Student: This site mixes charged side chains, many of them arginines, with greasy patches on a loop and a helix. How does a binder accommodate both? The target is a DUF1289 domain-containing protein from Azospirillaceae: MKASADTSSPCVKRCGFEGGLCRGCLRTRAEVKGWKQLPDERKAEINARVRTEIAAVAGVREMRKLDKRIRKLEAKLEALRDKRAAIAGTSADARIRLVAG

The starting minibinder has 84 residues: SRLMRRLINMIESSNLSDNAKYLLTLFVFEIIDDLEKGELKADDEEELALMARLWREMFAERGVSDDDVIEMMDEIIRVVRRSQ

Here is the predicted structure of the unmutated complex.
């Protein structure tokens, strides 16, 4: 099992160009059009760039998901703490901490 | 899409470096892709701010943190918010 070969086509379904780049594979228009005629060394260079950018974008996406989940859990924790305090009373809690001091 | 083309035109007409334009184009691709998938809402200010912050950090790691780049990212976000 091999990471994508340096010379393989990174084509995905969402081929479409904006700003001179394919949305799906992040190759330039010229790179896609001339792909078969490129020497293997050039294909490997292009694939290394594409892999780097895909990994960076994926990393940002994962950090975004983690930050959202963390914020959600922190909000839940705070809500539970508020509920607990409302039942127990903060003066009882403060008295306990003074004694333990 | 109309929003995609507008955002790309903003980047292309700027005086930013080619590397900054490349990275901003990737930023736009991610925003548009998430909007199309329904994973991002154009009026979700908190989510847009988080996305912009994380991408700014990634840009900084790449040495692309000029005030001009940050200003373009902010303008992209503003245009996205107005698009609905």
């Amino acid at each position: 099992m091999k990471a994508s070969a340096d010379t393989s086509s990174p084509c995905v379904k969402r081929c479409g160009f904006e700003g001179g780049l394919c949305r799906g594979c992040l190759r330039t228009r010229a790179e896609v059009k001339g792909w078969k005629q490129l020497p293997d060394e050039r294909k490997a260079e292009i694939n290394a760039r594409v892999r780097t950018e895909i990994a960076a974008v994926a990393g940002v996406r994962e950090m975004r998901k983690l930050d959202k989940r963390i914020r959600k859990l922190e909000a839940k924790l705070e809500a539970l703490r508020d509920k607990r305090a409302a039942i127990a009373g903060t003066s009882a809690d403060a008295r306990i901490r003074l004694v333990a001091g | 899409s109309r929003l995609m083309r507008r955002l790309i035109n903003m980047i292309e007409s700027s005086n930013l470096s080619d590397n900054a334009k490349y990275l901003l184009t990737l930023f736009v691709f991610e925003i548009i892709d998430d909007l199309e998938k329904g994973e991002l809402k154009a009026d979700d200010e908190e989510e847009l701010a988080l996305m912009a912050r994380l991408w700014r950090e990634m840009f900084a790691e790449r040495g692309v943190s000029d005030d001009d780049v940050i200003e373009m990212m902010d303008e992209i976000i503003r245009v996205v918010r107005r698009s609905q």

Tutor: It must balance pairing charges against covering nonpolar surface. The structures and binding effects here are model predictions, so experiments might disagree. Each variant modifies the best design so far, the template, and residues are the binder's unless marked as the target's.

Student: What does F29S/K37R/L40D/L54E do?

Tutor: Predicted binding is greatly reduced, with no reliable pose. F29 covers target E18, L21, R23 and L26, while L54 lies against target M63 and R64. Polar replacements probably forfeit both nonpolar patches.

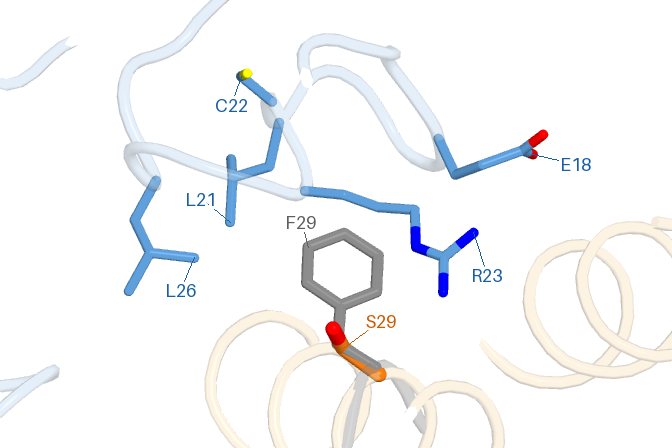
F29S is overlaid on the template's pose near target L21, R23 and L26, with the old side chain gray, the new orange and target residues blue. In every panel, a dashed line is a polar contact in that particular model; the text goes by what most predictions agree on, which may be fewer bonds.

Student: And F29Y/E36R/W55M/M58V?

Tutor: Predicted binding is essentially unchanged, so the template stays. Y29 keeps a ring on the target loop and hydrogen-bonds to its G19 and L21 backbone. Possibly offsetting that, R36 faces target R23 with like charge instead of a salt bridge, and M55 loses tryptophan's contacts with target V57 and V60.

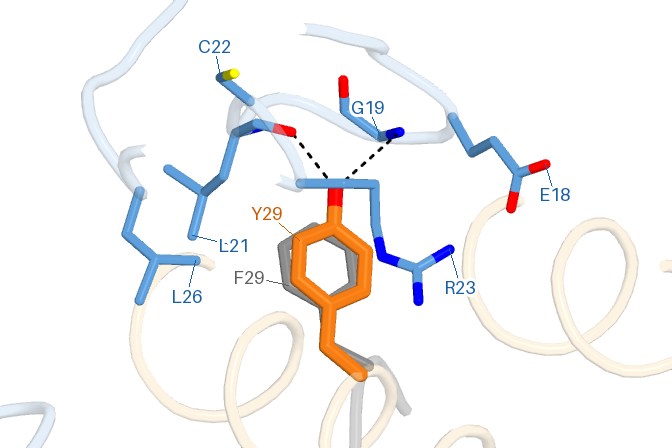
F29Y is shown with target G19, L21 and R23.

Student: What about T25D/L26H/E36N/E47I?

Tutor: It comes out far behind in the prediction, without a dependable complex. Likely causes include removing salt bridges to target R23, R64 and R71 and putting polar groups beside the target's leucines.

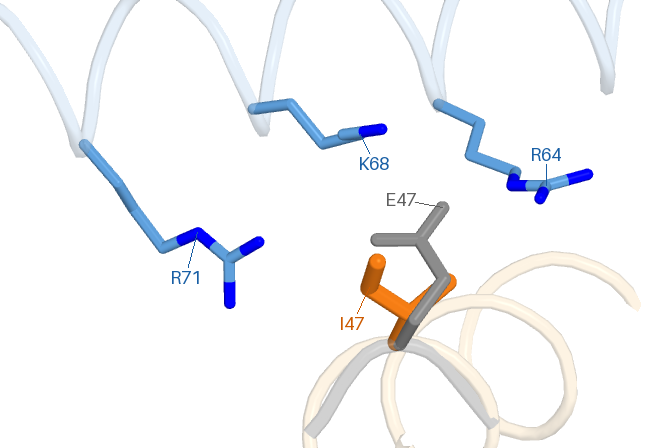
E47I is overlaid on the template's pose near target R64, K68 and R71.

Student: How does L26V/K37V/L40V/R53I fare?

Tutor: It is level in silico and isn't kept. V26 still touches target L26. I53 gives up the salt bridge to target D67, suggesting that pair is dispensable.

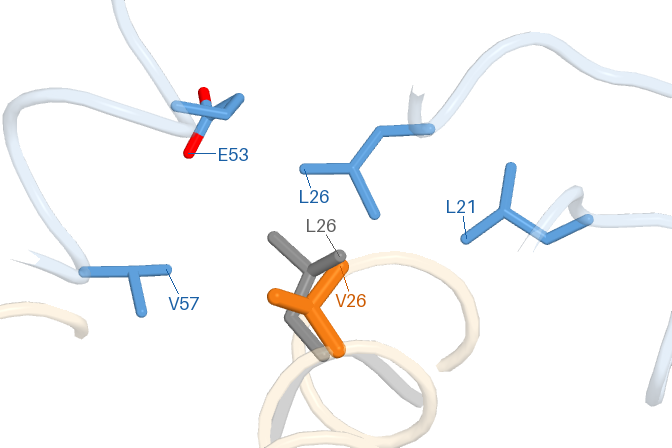
L26V appears among target L21, L26, E53 and V57.

Student: And D34Y/L40Y/M51W/R53K?

Tutor: It is computed to be neutral, leaving the template as it is. Y34 trades a salt bridge with target R64 for packing against target R61 and R64, and W51 also meets that R64. Packing may compensate for lost charge pairs.

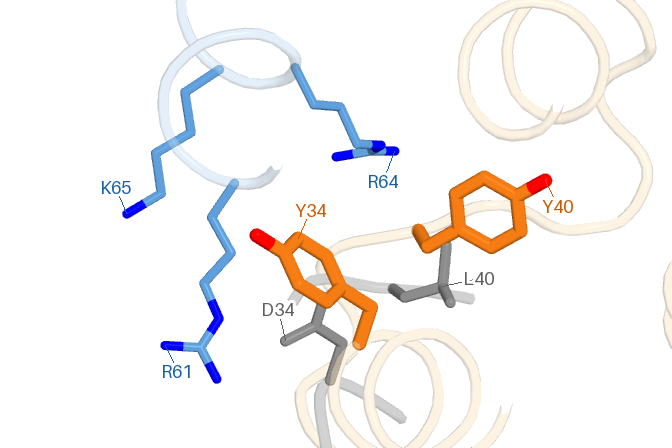
D34Y and L40Y are drawn with target R61, R64 and K65.

Student: What happens with M4I/L23I/L26E/E47D?

Tutor: It badly underperforms in silico, and its placement is uncertain. E26 would put an acid where leucine meets target L26 and E53, inviting repulsion. The shorter D47 may also struggle to reach target R64 and R71.

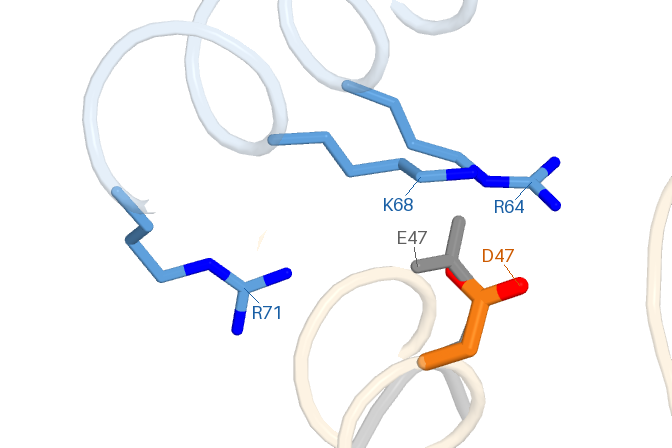
E47D is overlaid on the template's pose beside target R64, K68 and R71.

Student: And Y22E/D33V/E36W/L40D?

Tutor: Predicted binding is sharply reduced, and no trustworthy pose emerges. Y22 rests on target L21 and E53, so glutamate plausibly sacrifices packing and repels that acid. W36 also cannot keep the salt bridge to target R23.

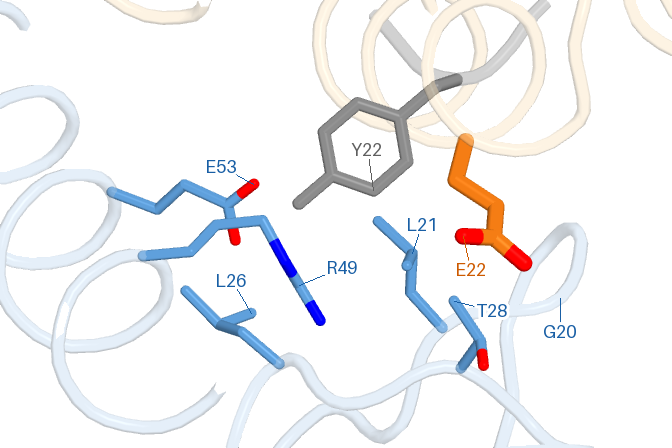
Y22E is shown near target L21, R49 and E53.

Student: What about Y22R/L26I/E30Y/M51Y?

Tutor: It comes out far ahead in the prediction and becomes the template. R22 keeps contact with target L21 and adds a salt bridge to target E53, despite the target's R49 nearby. I26 retains leucine's contacts and adds target L21. Y30 exchanges a salt bridge for packing on target V57 and R61, and Y51 covers target R64, which methionine only grazed. Rings suit arginine's flat head and hydrocarbon stem, although no single mutation can take the credit.

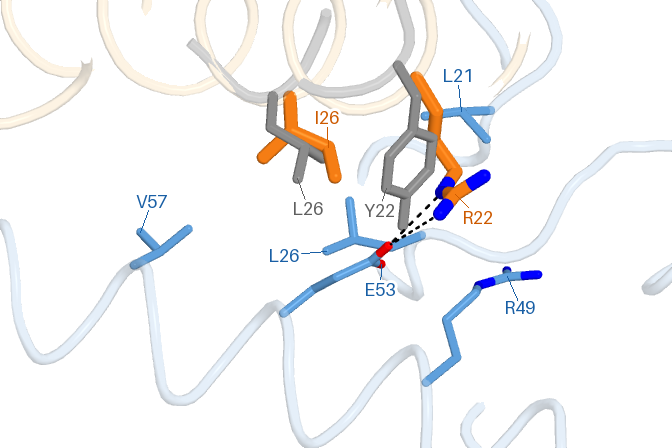
Y22R and L26I appear with target L21, L26, R49 and E53.

Student: How does R22K/L40Y/L50Y/L54I compare?

Tutor: It is computed to be strongly unfavorable. K22 keeps the bridge to target E53 but loses arginine's packing on target L21 and R49, while I54 shifts from target R64 toward V60. Those losses may matter, but new polar contacts elsewhere leave the drop only partly explained.

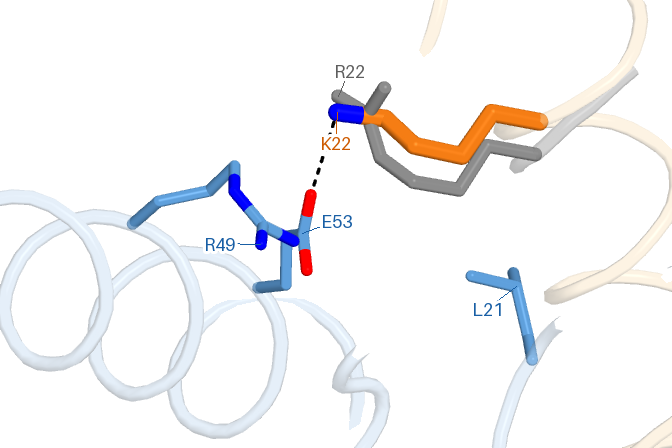
R22K is drawn beside target L21, R49 and E53.

Student: And Y30F/E47A/L54Q/R62T?

Tutor: This falls far behind in the prediction. F30 keeps tyrosine's contacts, so suspicion falls elsewhere: A47 loses salt bridges to target R64 and K68, T62 leaves target E53, and Q54 sets a polar amide against target V60 and M63.

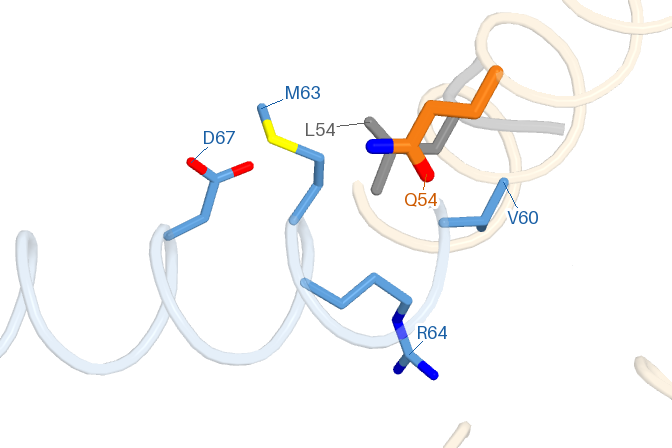
L54Q is shown among target V60, M63, R64 and D67.

Student: What does R22G/F29R/E39R/Y51P do?

Tutor: Predicted binding is greatly reduced, with no credible arrangement. Glycine and proline probably destabilize their helices while removing contacts, and the new arginines would approach target R23, R64 and K68, all positive.

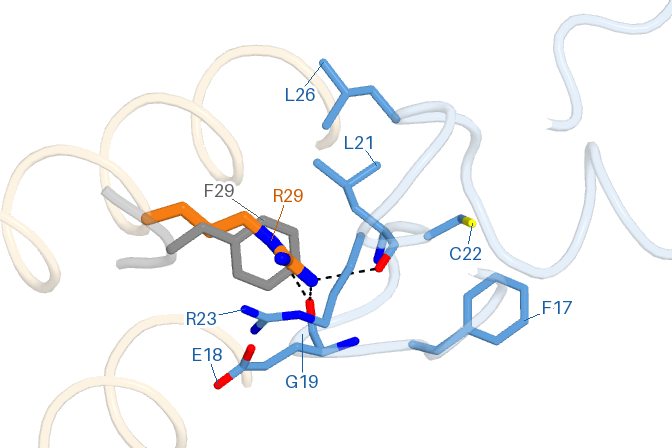
F29R appears near target E18, L21, R23 and L26.

Student: And I8A/E12Y/K41S/V79A?

Tutor: Predicted binding is improved, making this the template. The old residues 8 and 12 only brushed the target loop; now A8 sits against target E18 and Y12 against target G19, where the absence of a side chain leaves backbone accessible to a ring. S41 and A79 make no lasting target contact, though indirect effects are possible.

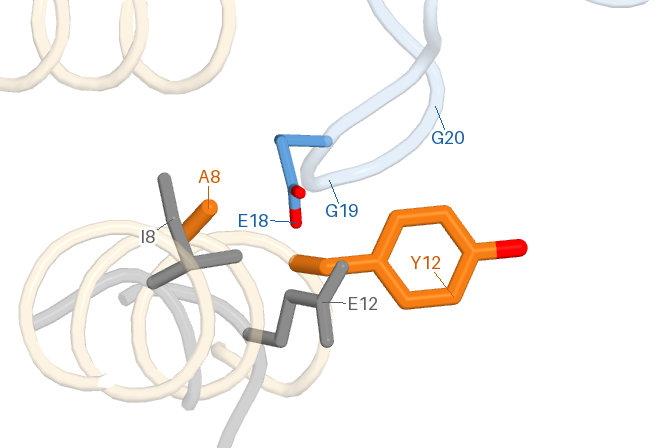
I8A and E12Y are drawn with target E18, G19 and G20.

Student: What about Y12E/F29W/M58A/Q84N?

Tutor: It underperforms heavily in silico. E12 loses target G19, and A58 surrenders most of methionine's contact with target A56 and V60. W29 touches the same residues as phenylalanine, so lost packing seems likelier to blame, though the added bulk could contribute.

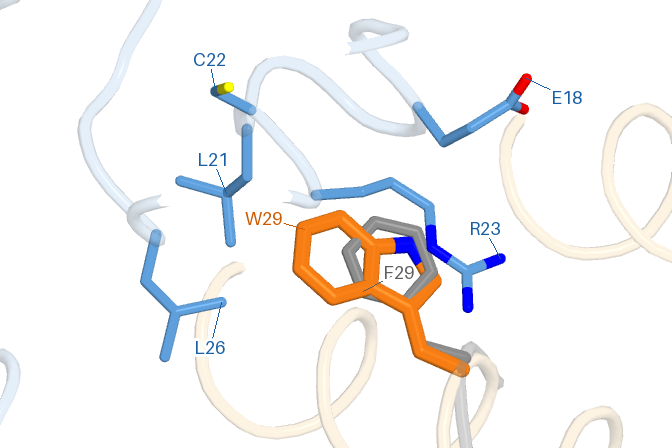
F29W is shown against target E18, L21, C22, R23 and L26.

Student: How about Y12F/R22H/E46W/L54D?

Tutor: It comes out behind in the prediction. H22 replaces the salt bridge to target E53 with a hydrogen bond, F12 leaves target G19, and D54 swaps nonpolar packing for like charge near target D67. W46's contact with target R71 apparently cannot compensate.

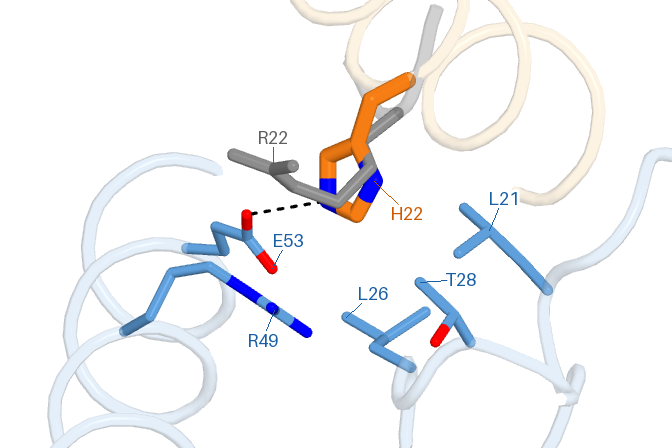
R22H appears beside target L21, R49 and E53.

Student: And M4F/T25A/F29M/E47Q?

Tutor: That is computed to be highly unfavorable. M29 keeps only target R23 from the ring's broad footprint, A25 recedes from target L21, and neutral Q47 loses the bridges to target R64 and K68. Both ends of the interface probably suffer.

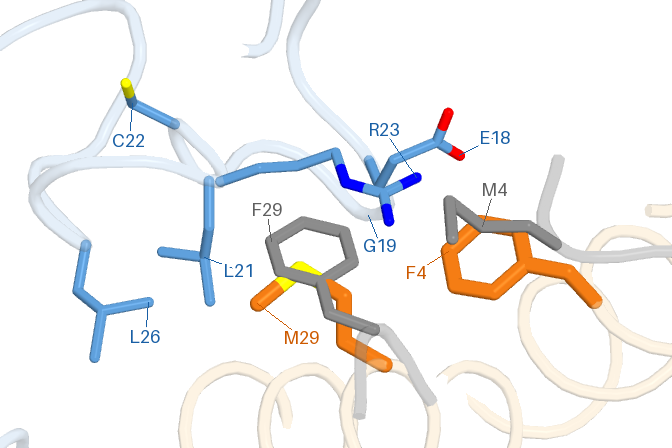
F29M and M4F are drawn with target E18, L21, R23 and L26.

Student: What happens with A8I/Y12Q/Y30E/W55M?

Tutor: Predicted binding is reduced. E30 regains its salt bridge to target R61, but Q12 only skims target G19 and M55 loses target V57. Together, the aromatic rings seem worth more than the recovered charge pairs.

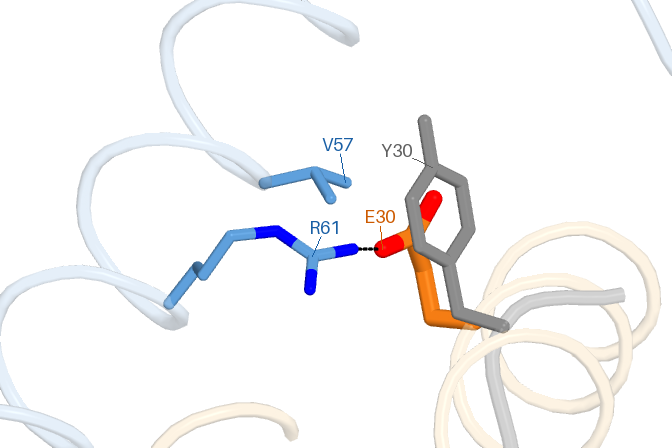
Y30E is shown with target V57 and R61.

Student: And R5Y/R22K/T25R/E46Y?

Tutor: It lands far behind in the prediction, lacking a reliable pose. Y5 cannot keep the salt bridge to target E18, lysine again replaces R22, and R25 may crowd target L21 where threonine fits.

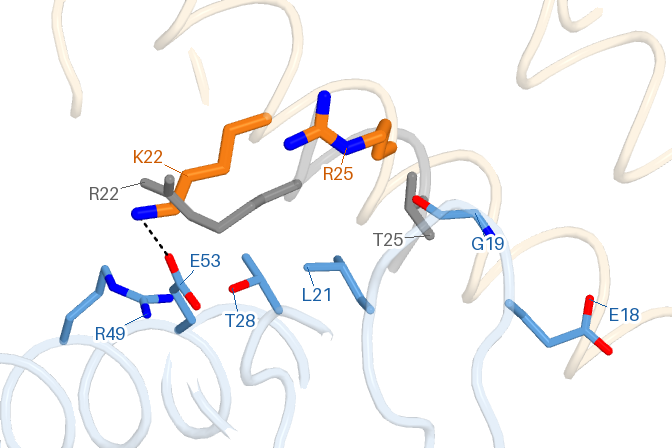
R22K and T25R appear near target E18, L21, R49 and E53.

Student: What about Y12E/E46F/E47T/R62Y?

Tutor: Predicted binding is much reduced. Y62 still contacts target T52 and E53, and F46 gains target R71. The likelier costs are T47 losing the bridges to target R64 and K68, and E12 scarcely reaching target G19.

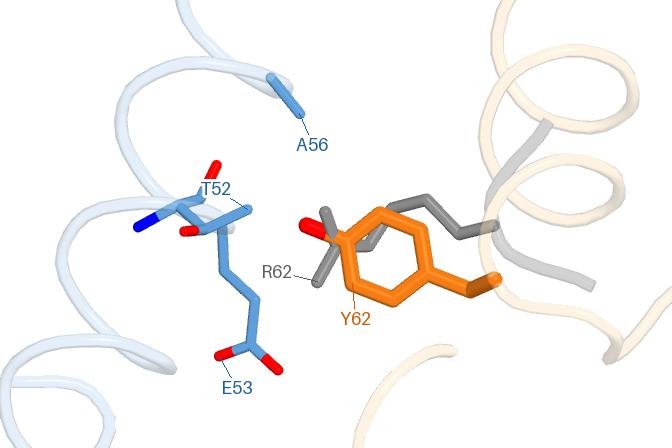
R62Y is drawn beside target T52, E53 and A56.

Student: Which design is best overall?

Tutor: The one carrying Y22R/L26I/E30Y/M51Y and I8A/E12Y/K41S/V79A. It far outperforms the start in silico, with a confidently modelled interface: SRLMRRLANMIYSSNLSDNAKRLLTIFVFYIIDDLEKGELSADDEEELALYARLWREMFAERGVSDDDVIEMMDEIIRAVRRSQ

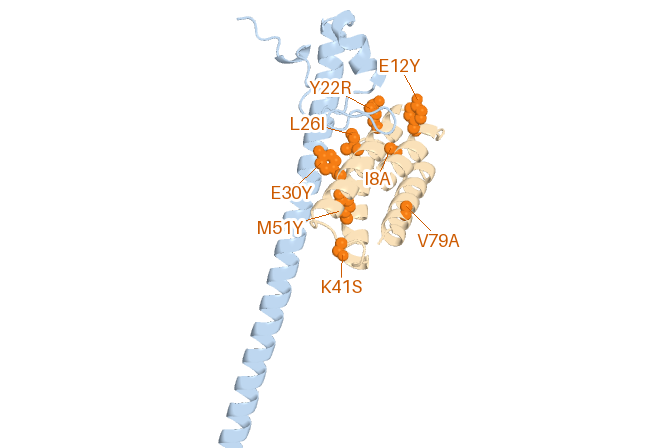
The whole complex shows the target pale blue and the binder pale orange, with side chains that differ from the start as orange spheres.

Student: So what does this target want?

Tutor: Since mutations come in groups, individual roles are inferred. At the target loop, the predictions favor a phenylalanine-sized ring at 29, tyrosine at 12 and an aliphatic residue at 26. Along the target helix, they favor tyrosines at 30 and 51 against its arginines, with nonpolar L54, W55 and M58 covering target V57, V60 and M63. The favored charges are R22, which both packs and pairs with target E53, and E47, which bridges target R64 and K68.

They disfavor acids at 22, 26 or 54, losing the ring at 29, shortening or neutralizing E47, and helix breakers. Although the site is rich in arginine, extra salt bridges do not appear to make up for lost packing.